The target was a bacterial radical SAM protein: MRKSVLHNSGPKVIAWELTRRCALRCKHCRGSARDEAYEGELSTDECKKVIDGIADYVKPVLILTGGEPMTRPDIYELARYAADKGMRVVMAPCGHLITPETARKLKEAGVQCISISIDGSTPGKHDAFRGVEGAYARTMEGLQHAIDVGIQFQVNTTVTKLNVDDLPAILQRAIELGAITFDIFFLVPTGRAGALRDLEISPEQAERALQWAAEMAQTAPIRVKTTCAPHFARIVRQGPKSEAPAARPACHPGAAGNGGHGHAQGHGGKRPVSTGGCMAGQGFVFISHQGILQPCGFLDTASGDLRKADFNFQRAYEESQVFQDLRDHARYEGKCGACEFVHVCGGCRARAYELTGDYLAEEPQCTYIPRRTRPQESTA

The starting design was a 66-residue minibinder: LDWQELRDNVYDAILYAQENGVDVLSQEEVEEVAVQVLEQIEAGAGRIVKFTVKGKTFTHELPFFN

Computed backbone of the complex, before any changes:
């Protein structure tokens, strides 16, 4: 297979589910996390071999996640090890295990940013959404400890019919808290979230929400991005062009940061918006708690096994047929395959897979009609 | 420029070509544009790049530049 200049330097972002253990039973948890040990979790020594294999190949943004990554006793040692190898280390904790002591340990381990879920603009809305009473208050307490030691953070919001109209208020809350990024996650109904399929917003609601997000991405005082909503990339590009380049704060799972943080804007205008479409196969890799490669955390298609590859990350990644398939947009089906935006958007591969069993199928949550598929206009 | 901005520059150029006289590019044609745009950025080009795809030459203003 011919190497692509766009992918020849390997993945830019790696999300690593270090454990599936979690004390919370959130309704939309992709991994159906439980508060118990999981069979086959990588040992500390195996985790270091994973880090070594990655570092021999690339220096990515490494997102430490899981169920609750802070339930691993060795999490600080692993973070430091990865950071010392030149990776940008970030973490996706729930916040409940962040104390003054553990916040200090996160900072010292080289964790540069955390992502915190806020799914409602008030404690009541958030707790109802997550199905966990008191969750908002505990998350805010932990977040404050991280802020006190100088750890930057972003806010992630999972969007359903229950909170789509609350998004502007949630963004305002993220700004007031001092978040550097607001990340809008469209629901992918996997794990416990599979039971919430009826709460997925309609394609028309999705289009309107993303139009709002595109405006906010250009004008809000913090970065606004999306996850599992790749047609955001189309919507941004169909809107007004920016007048000047802008440096952006970089603290988010699933996207590369440049390590330079700060609120930089061009004078007197809307700033350009850097967006990725679906990153599955496009420079993003998920590693399960057992060392299994996947194209993303929501696309549960085994795409390599690091233990079987003797932790040769480069070989496991480059020889994976699933990753190769996903990088070939000519293989995409339905309107995504005919779409003039296919290369920048790609549709959500996980949502397509969840609906159809085929990760090459068309994105089911898109209203756009590609030019090639439109009825021809009269030439007279 | 970070890798997302570099990639977004390439995709913006692809969309520009598709809006200005070429049909949806194949993966091979996308790669042709990517090589030309990324090499010019690496060589220190400013905001303006030139590239050729499907036998047509385009002058394009990048959204992200140094």

The site consisted largely of loops. The binder's first helix lay against target Arg237, Ser274, Met279 and the stretch from Glu340 to Val344, while its second helix covered target Ser4 to Leu6. All structures and outcomes here were computed, not measured in an assay.

## Round 1: Position 15

Swapping binder Leu15 to Tyr left predicted binding about the same. Both side chains rested against target Arg237 and Phe341, so the aromatic ring found no new partner from this first-helix position. The starting design remained the baseline.

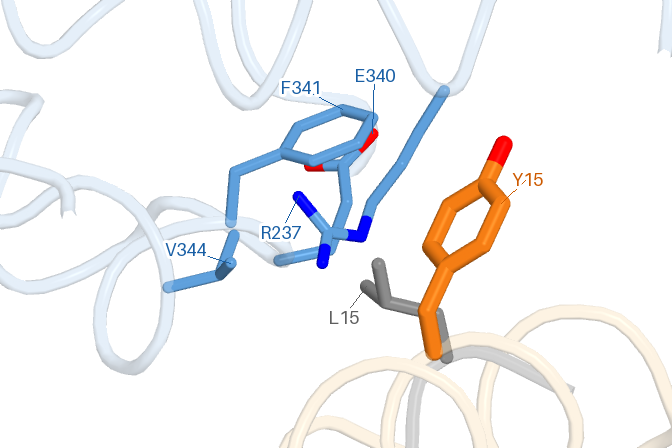
Leu15 to Tyr, with the old side chain gray, the new one orange, and target Arg237, Glu340, Phe341 and Val344 blue. Each close-up shows one of several predicted models, with close polar atoms joined by dashes; the text follows the consensus of the predictions, so the two can differ.

## Round 2: Positions 4, 28 and 64

Together, Gln4 to Asn, Glu28 to Tyr and Phe64 to Trp scored level with the baseline and were dropped. Positions 4 and 28 made at most fleeting contacts, while Trp64 kept target Pro272 but lost Ser274. The binder shifted, bringing its Ile14 against target His343 but breaking the salt bridge from its Asp8 to target Arg237. Gains and losses may have cancelled.

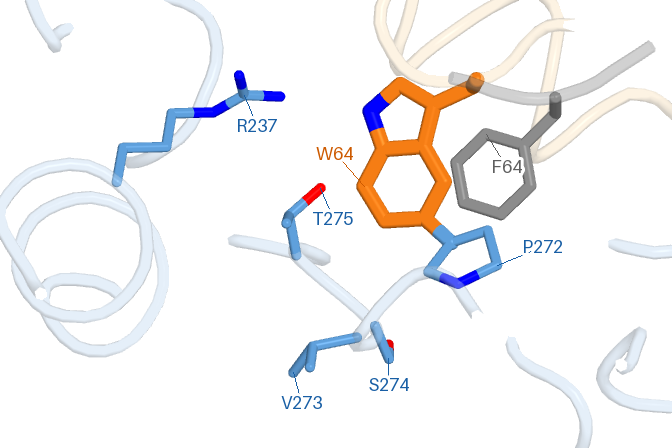
Phe64 to Trp, shown with target Arg237 and Pro272 through Thr275.

## Round 3: Position 28

Glu28 to Ser made no appreciable difference to predicted binding and was not kept. Neither side chain had a lasting target contact from this second-helix position, which probably explains why the charge was dispensable.

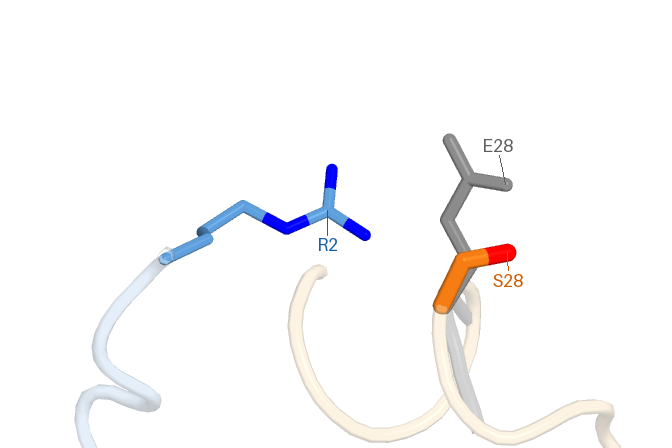
Glu28 to Ser, shown with target Arg2.

## Round 4: Position 2

With Asp2 to Ser, the modelled interaction was essentially unchanged, and the baseline stood. This binder loop residue had no consistent partner on the target before or after.

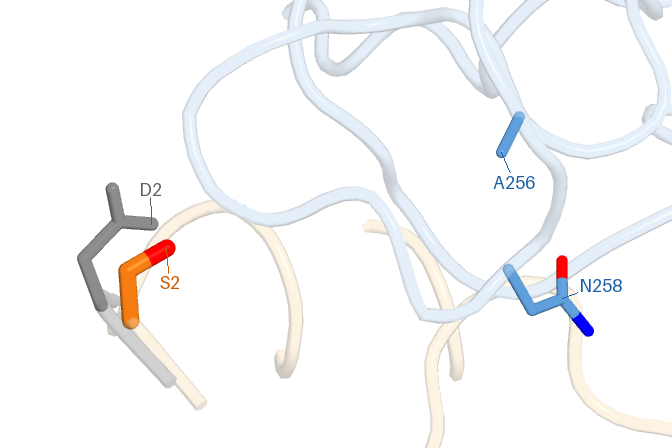
Asp2 to Ser, shown with target Ala256 and Asn258.

## Round 5: Position 65

Phe65 to Leu was neutral by the score and was set aside. In the binder's tail, the ring had leaned on target Pro245, whereas leucine only grazed target His267. The proline contact apparently contributed little.

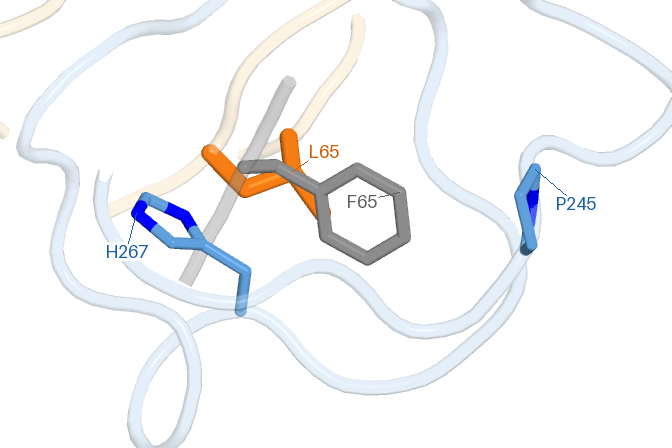
Phe65 to Leu, shown with target Pro245 and His267.

## Round 6: Positions 8, 14 and 27

The design combining Asp8 to Glu, Ile14 to Leu and Gln27 to Leu was predicted to bind far better and became the baseline. Glu8 kept the hydrogen bonds to target Ser274 and the Thr275 backbone, though not the Arg237 salt bridge. Leu14 settled against target His343, where isoleucine had made no lasting contact, and Leu27 replaced glutamine's glancing contacts with packing against target Asp328.

The binder also moved. Its Arg7 gained a hydrogen bond to the target Gly276 backbone and its Tyr11 one to target Gln282, while its Gln18 and Leu25 lost theirs. A closer fit of both helices may explain the gain, but no single swap can be credited.

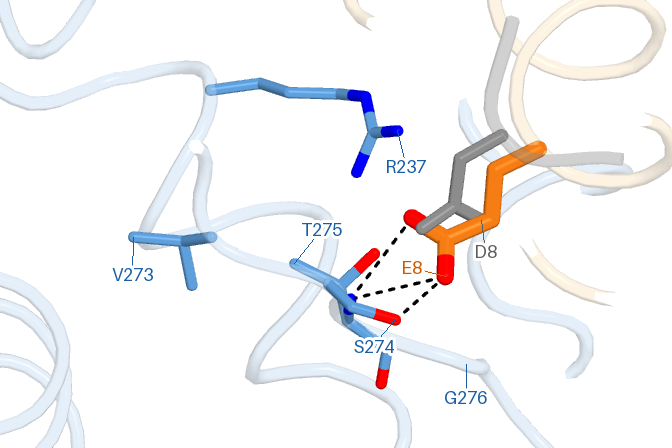
Asp8 to Glu, shown with target Arg237 and Val273 through Gly276.

## Round 7: Positions 7, 8 and 10

Arg7 to Tyr, Glu8 to Gln and Val10 to Leu were jointly predicted to diminish binding and were discarded. Tyr7 gave up the bond to target Gly276 for contacts with Leu6 and Lys12. Gln8 bonded to the target backbone but no longer to Ser274, and Leu10 met target Leu6 as valine had. Removing two charged hydrogen-bonding groups from the first helix may have been costly, although the swaps were not tested separately.

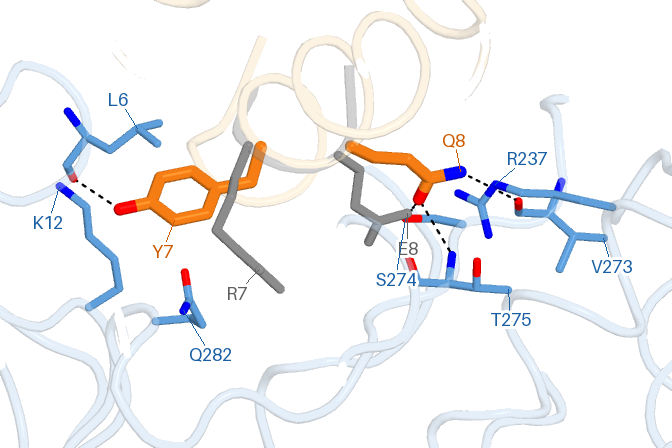
Glu8 to Gln and Arg7 to Tyr, with target residues including Leu6, Lys12, Ser274 and Thr275.

## Round 8: Position 25

Leu25 to Arg left the modelled interaction about as strong as before and was not adopted. From the loop between the binder's helices, leucine had only brushed target Ala330 and His343. Arginine lay against Ala330 and hydrogen-bonded to the target backbone at Gly337, Ala338 and Cys339. It also approached target Arg372, whose like charge may have offset those bonds.

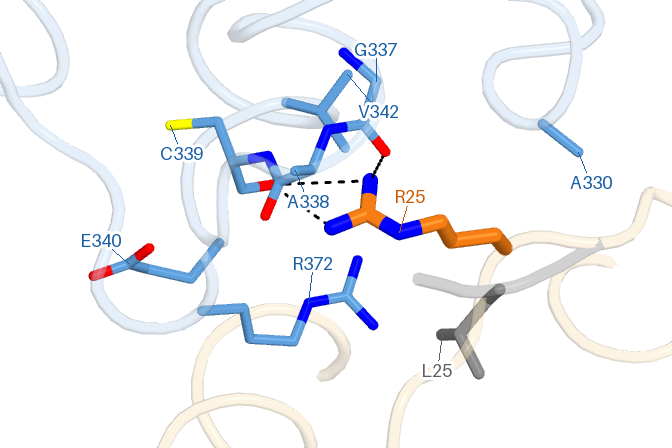
Leu25 to Arg, with target residues including Ala330, Gly337 through Glu340, and Arg372.

## Round 9: Position 38

Leu38 to Tyr was inferior by the score, so leucine stayed. Both residues touched target Val5 from the second helix, and some contacts were even gained elsewhere. The contacts do not explain the decline, though a bulky, partly polar ring may suit this small hydrophobic partner less well.

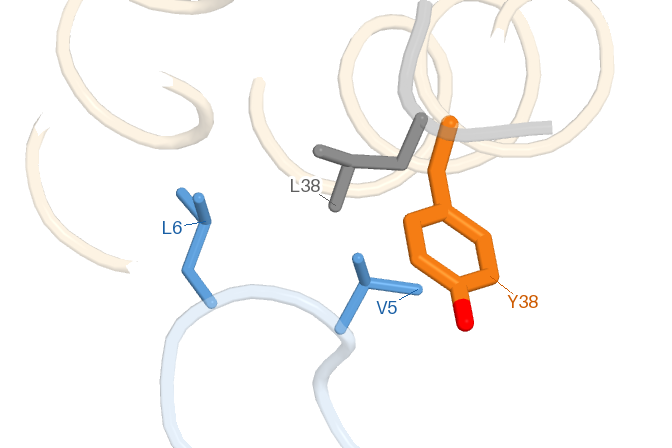
Leu38 to Tyr, shown with target Val5 and Leu6.

## Round 10: Position 4

Gln4 to Phe was predicted to boost binding and entered the baseline. Glutamine had scarcely reached the target, but phenylalanine nestled against target Lys12 and Met279. Methionine and the hydrocarbon stem of lysine both offer good surfaces for an aromatic ring, a plausible source of the gain. Binder Gln18 and Leu25 also picked up hydrogen bonds to target Cys339 and His343, respectively.

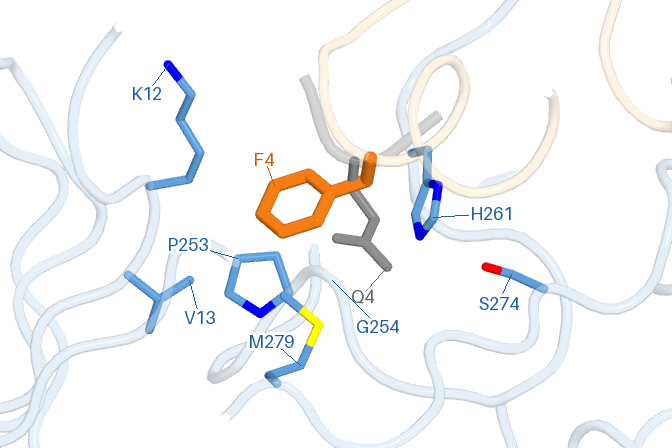
Gln4 to Phe, with target residues including Lys12, Val13 and Met279.

## Round 11: Position 15

The modelled interaction got weaker with Leu15 to Glu, which was rejected. Leucine had lain against target Glu340 and Phe341, while glutamate contacted Phe341 and Val344. A carboxylate among hydrophobic groups and near another acid was probably unfavorable, consistent with the earlier tolerance of uncharged tyrosine.

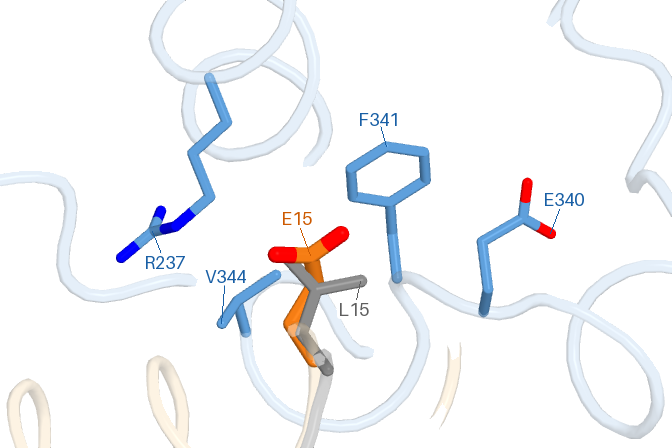
Leu15 to Glu, shown with target Arg237, Glu340, Phe341 and Val344.

## Round 12: Position 11

The Tyr11 to His variant was predicted to bind about as well as the baseline, which kept tyrosine. Histidine lost the hydrogen bond to target Gln282 and the packing with Leu6 and His329. It still touched target His343 and Val344, however, and added a bond to the His343 backbone that may have compensated.

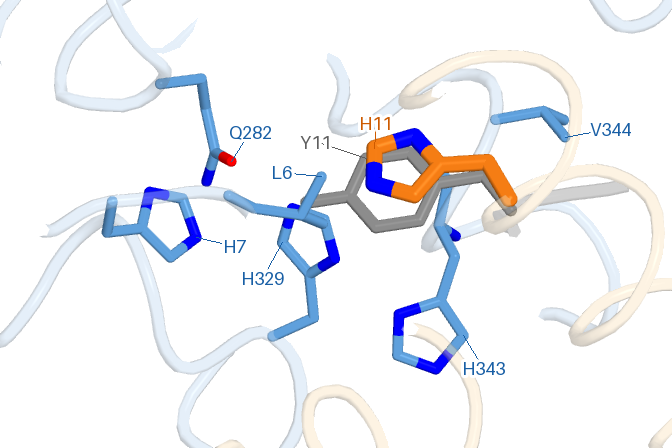
Tyr11 to His, with target residues including Gln282, His329, His343 and Val344.

## Round 13: Position 31

Glu31 to Val had little effect on predicted binding and was not carried forward. Glutamate had hydrogen-bonded to target Ser4 and the Val5 backbone, whereas valine simply touched target Arg2. Hydrogen bonds that compete with water often yield little net benefit, as may have happened here.

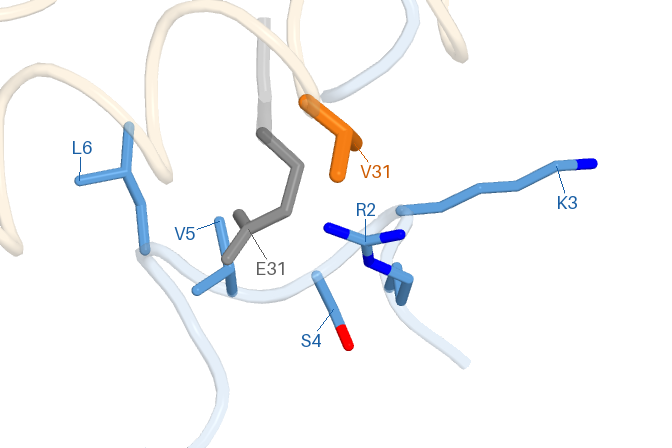
Glu31 to Val, shown with target Arg2 through Leu6.

## Round 14: Positions 7, 25 and 64

With Arg7 to Ile, Leu25 to Met and Phe64 to Asn, the design was predicted to bind worse, and the baseline held. Ile7 touched target Leu6 but could not replace arginine's bonds to the target backbone at Gly276 and Cys278. Met25 lost the main-chain bond to target His343, and Asn64 let go of target Pro272 and Ser274. Any of these losses could have mattered.

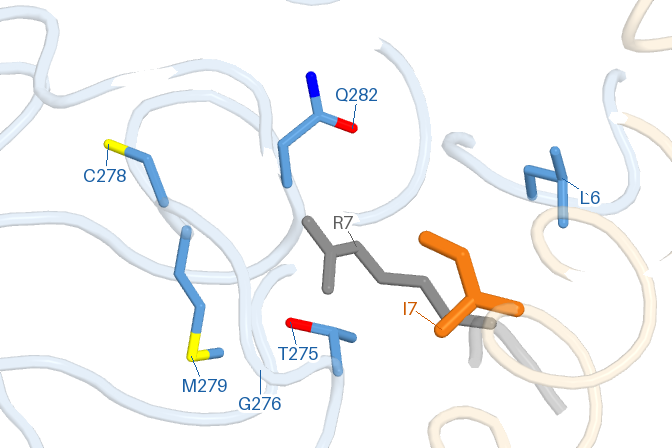
Arg7 to Ile, with target residues including Leu6, Gly276, Cys278 and Met279.

## Round 15: Position 25

Leu25 to Arg, tried on the baseline containing Phe4, was superior by the score and was kept. Arginine again bonded to the target backbone from Gly337 to Cys339, still near Arg372, and now packed against Ala338 as well as Ala330. Binder Val24 took over the main-chain bond to target His343, and binder Arg7 gained a bond to target Gln282. Only Phe4 distinguished this design from that of round 8, suggesting that the swap's value depended on its background.

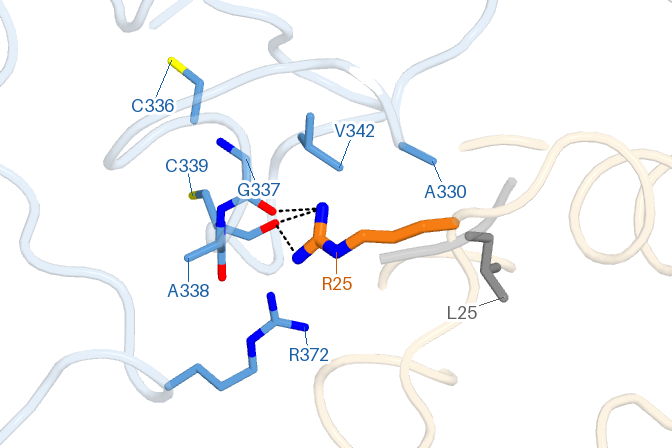
Leu25 to Arg, with target residues including Ala330, Cys336 through Cys339, and Arg372.

## Round 16: Position 25

Arg25 to Lys produced no clear change in predicted binding, so arginine remained. Lysine kept the contact with target Ala330 and the bond to the Gly337 backbone, but lost Ala338 and Cys339. A long, positive hydrogen-bond donor appeared to be sufficient.

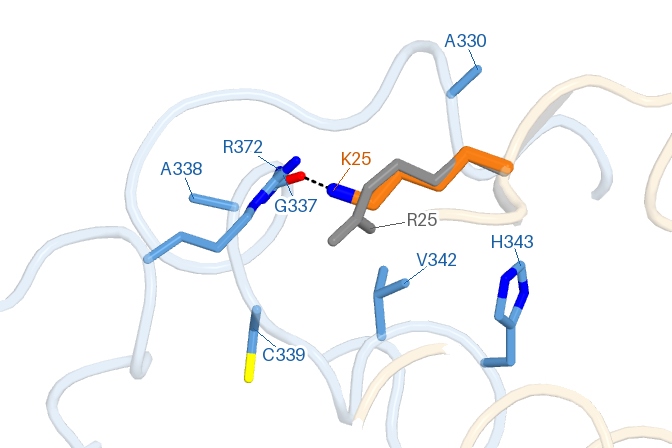
Arg25 to Lys, with target residues including Ala330, Gly337 and Arg372.

## What the predictions favored

The best design carried Gln4 to Phe, Asp8 to Glu, Ile14 to Leu, Leu25 to Arg and Gln27 to Leu: LDWFELRENVYDALLYAQENGVDVRSLEEVEEVAVQVLEQIEAGAGRIVKFTVKGKTFTHELPFFN

It was predicted to bind far better than the start. In its confidently modelled interface, binder Glu8 and Asp12 both formed salt bridges with target Arg237.

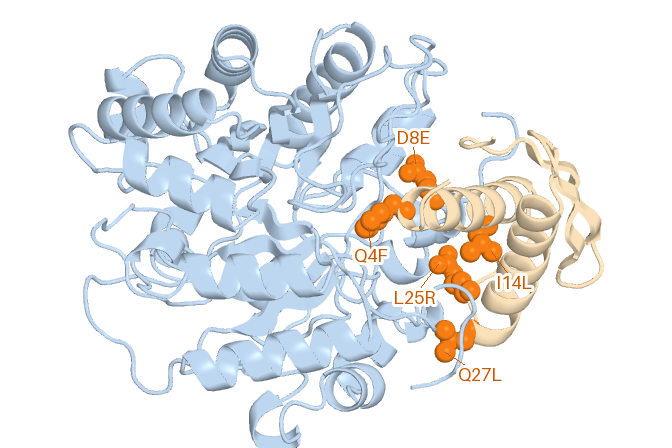
The final complex, with the target pale blue, the binder pale orange and the changed side chains as orange spheres.

The binder's first helix carried most of the interface. There the predictions favored an aromatic ring at position 4 against target Lys12 and Met279, and an uncharged residue at 15 beside target Phe341, while either tyrosine or histidine served at 11. Binder Glu8, Leu14 and Leu27 were favored as a group, pairing hydrogen bonds with hydrophobic packing. With Phe4 present, arginine or lysine at binder position 25 suited the target backbone around Gly337.

The predictions argued against an acid at binder position 15 or tyrosine in place of Leu38. They also disfavored both combinations that removed binder Arg7, although its own contribution was never isolated. Binder positions 2, 28, 31 and 65 tolerated the swaps tried, without a predicted gain.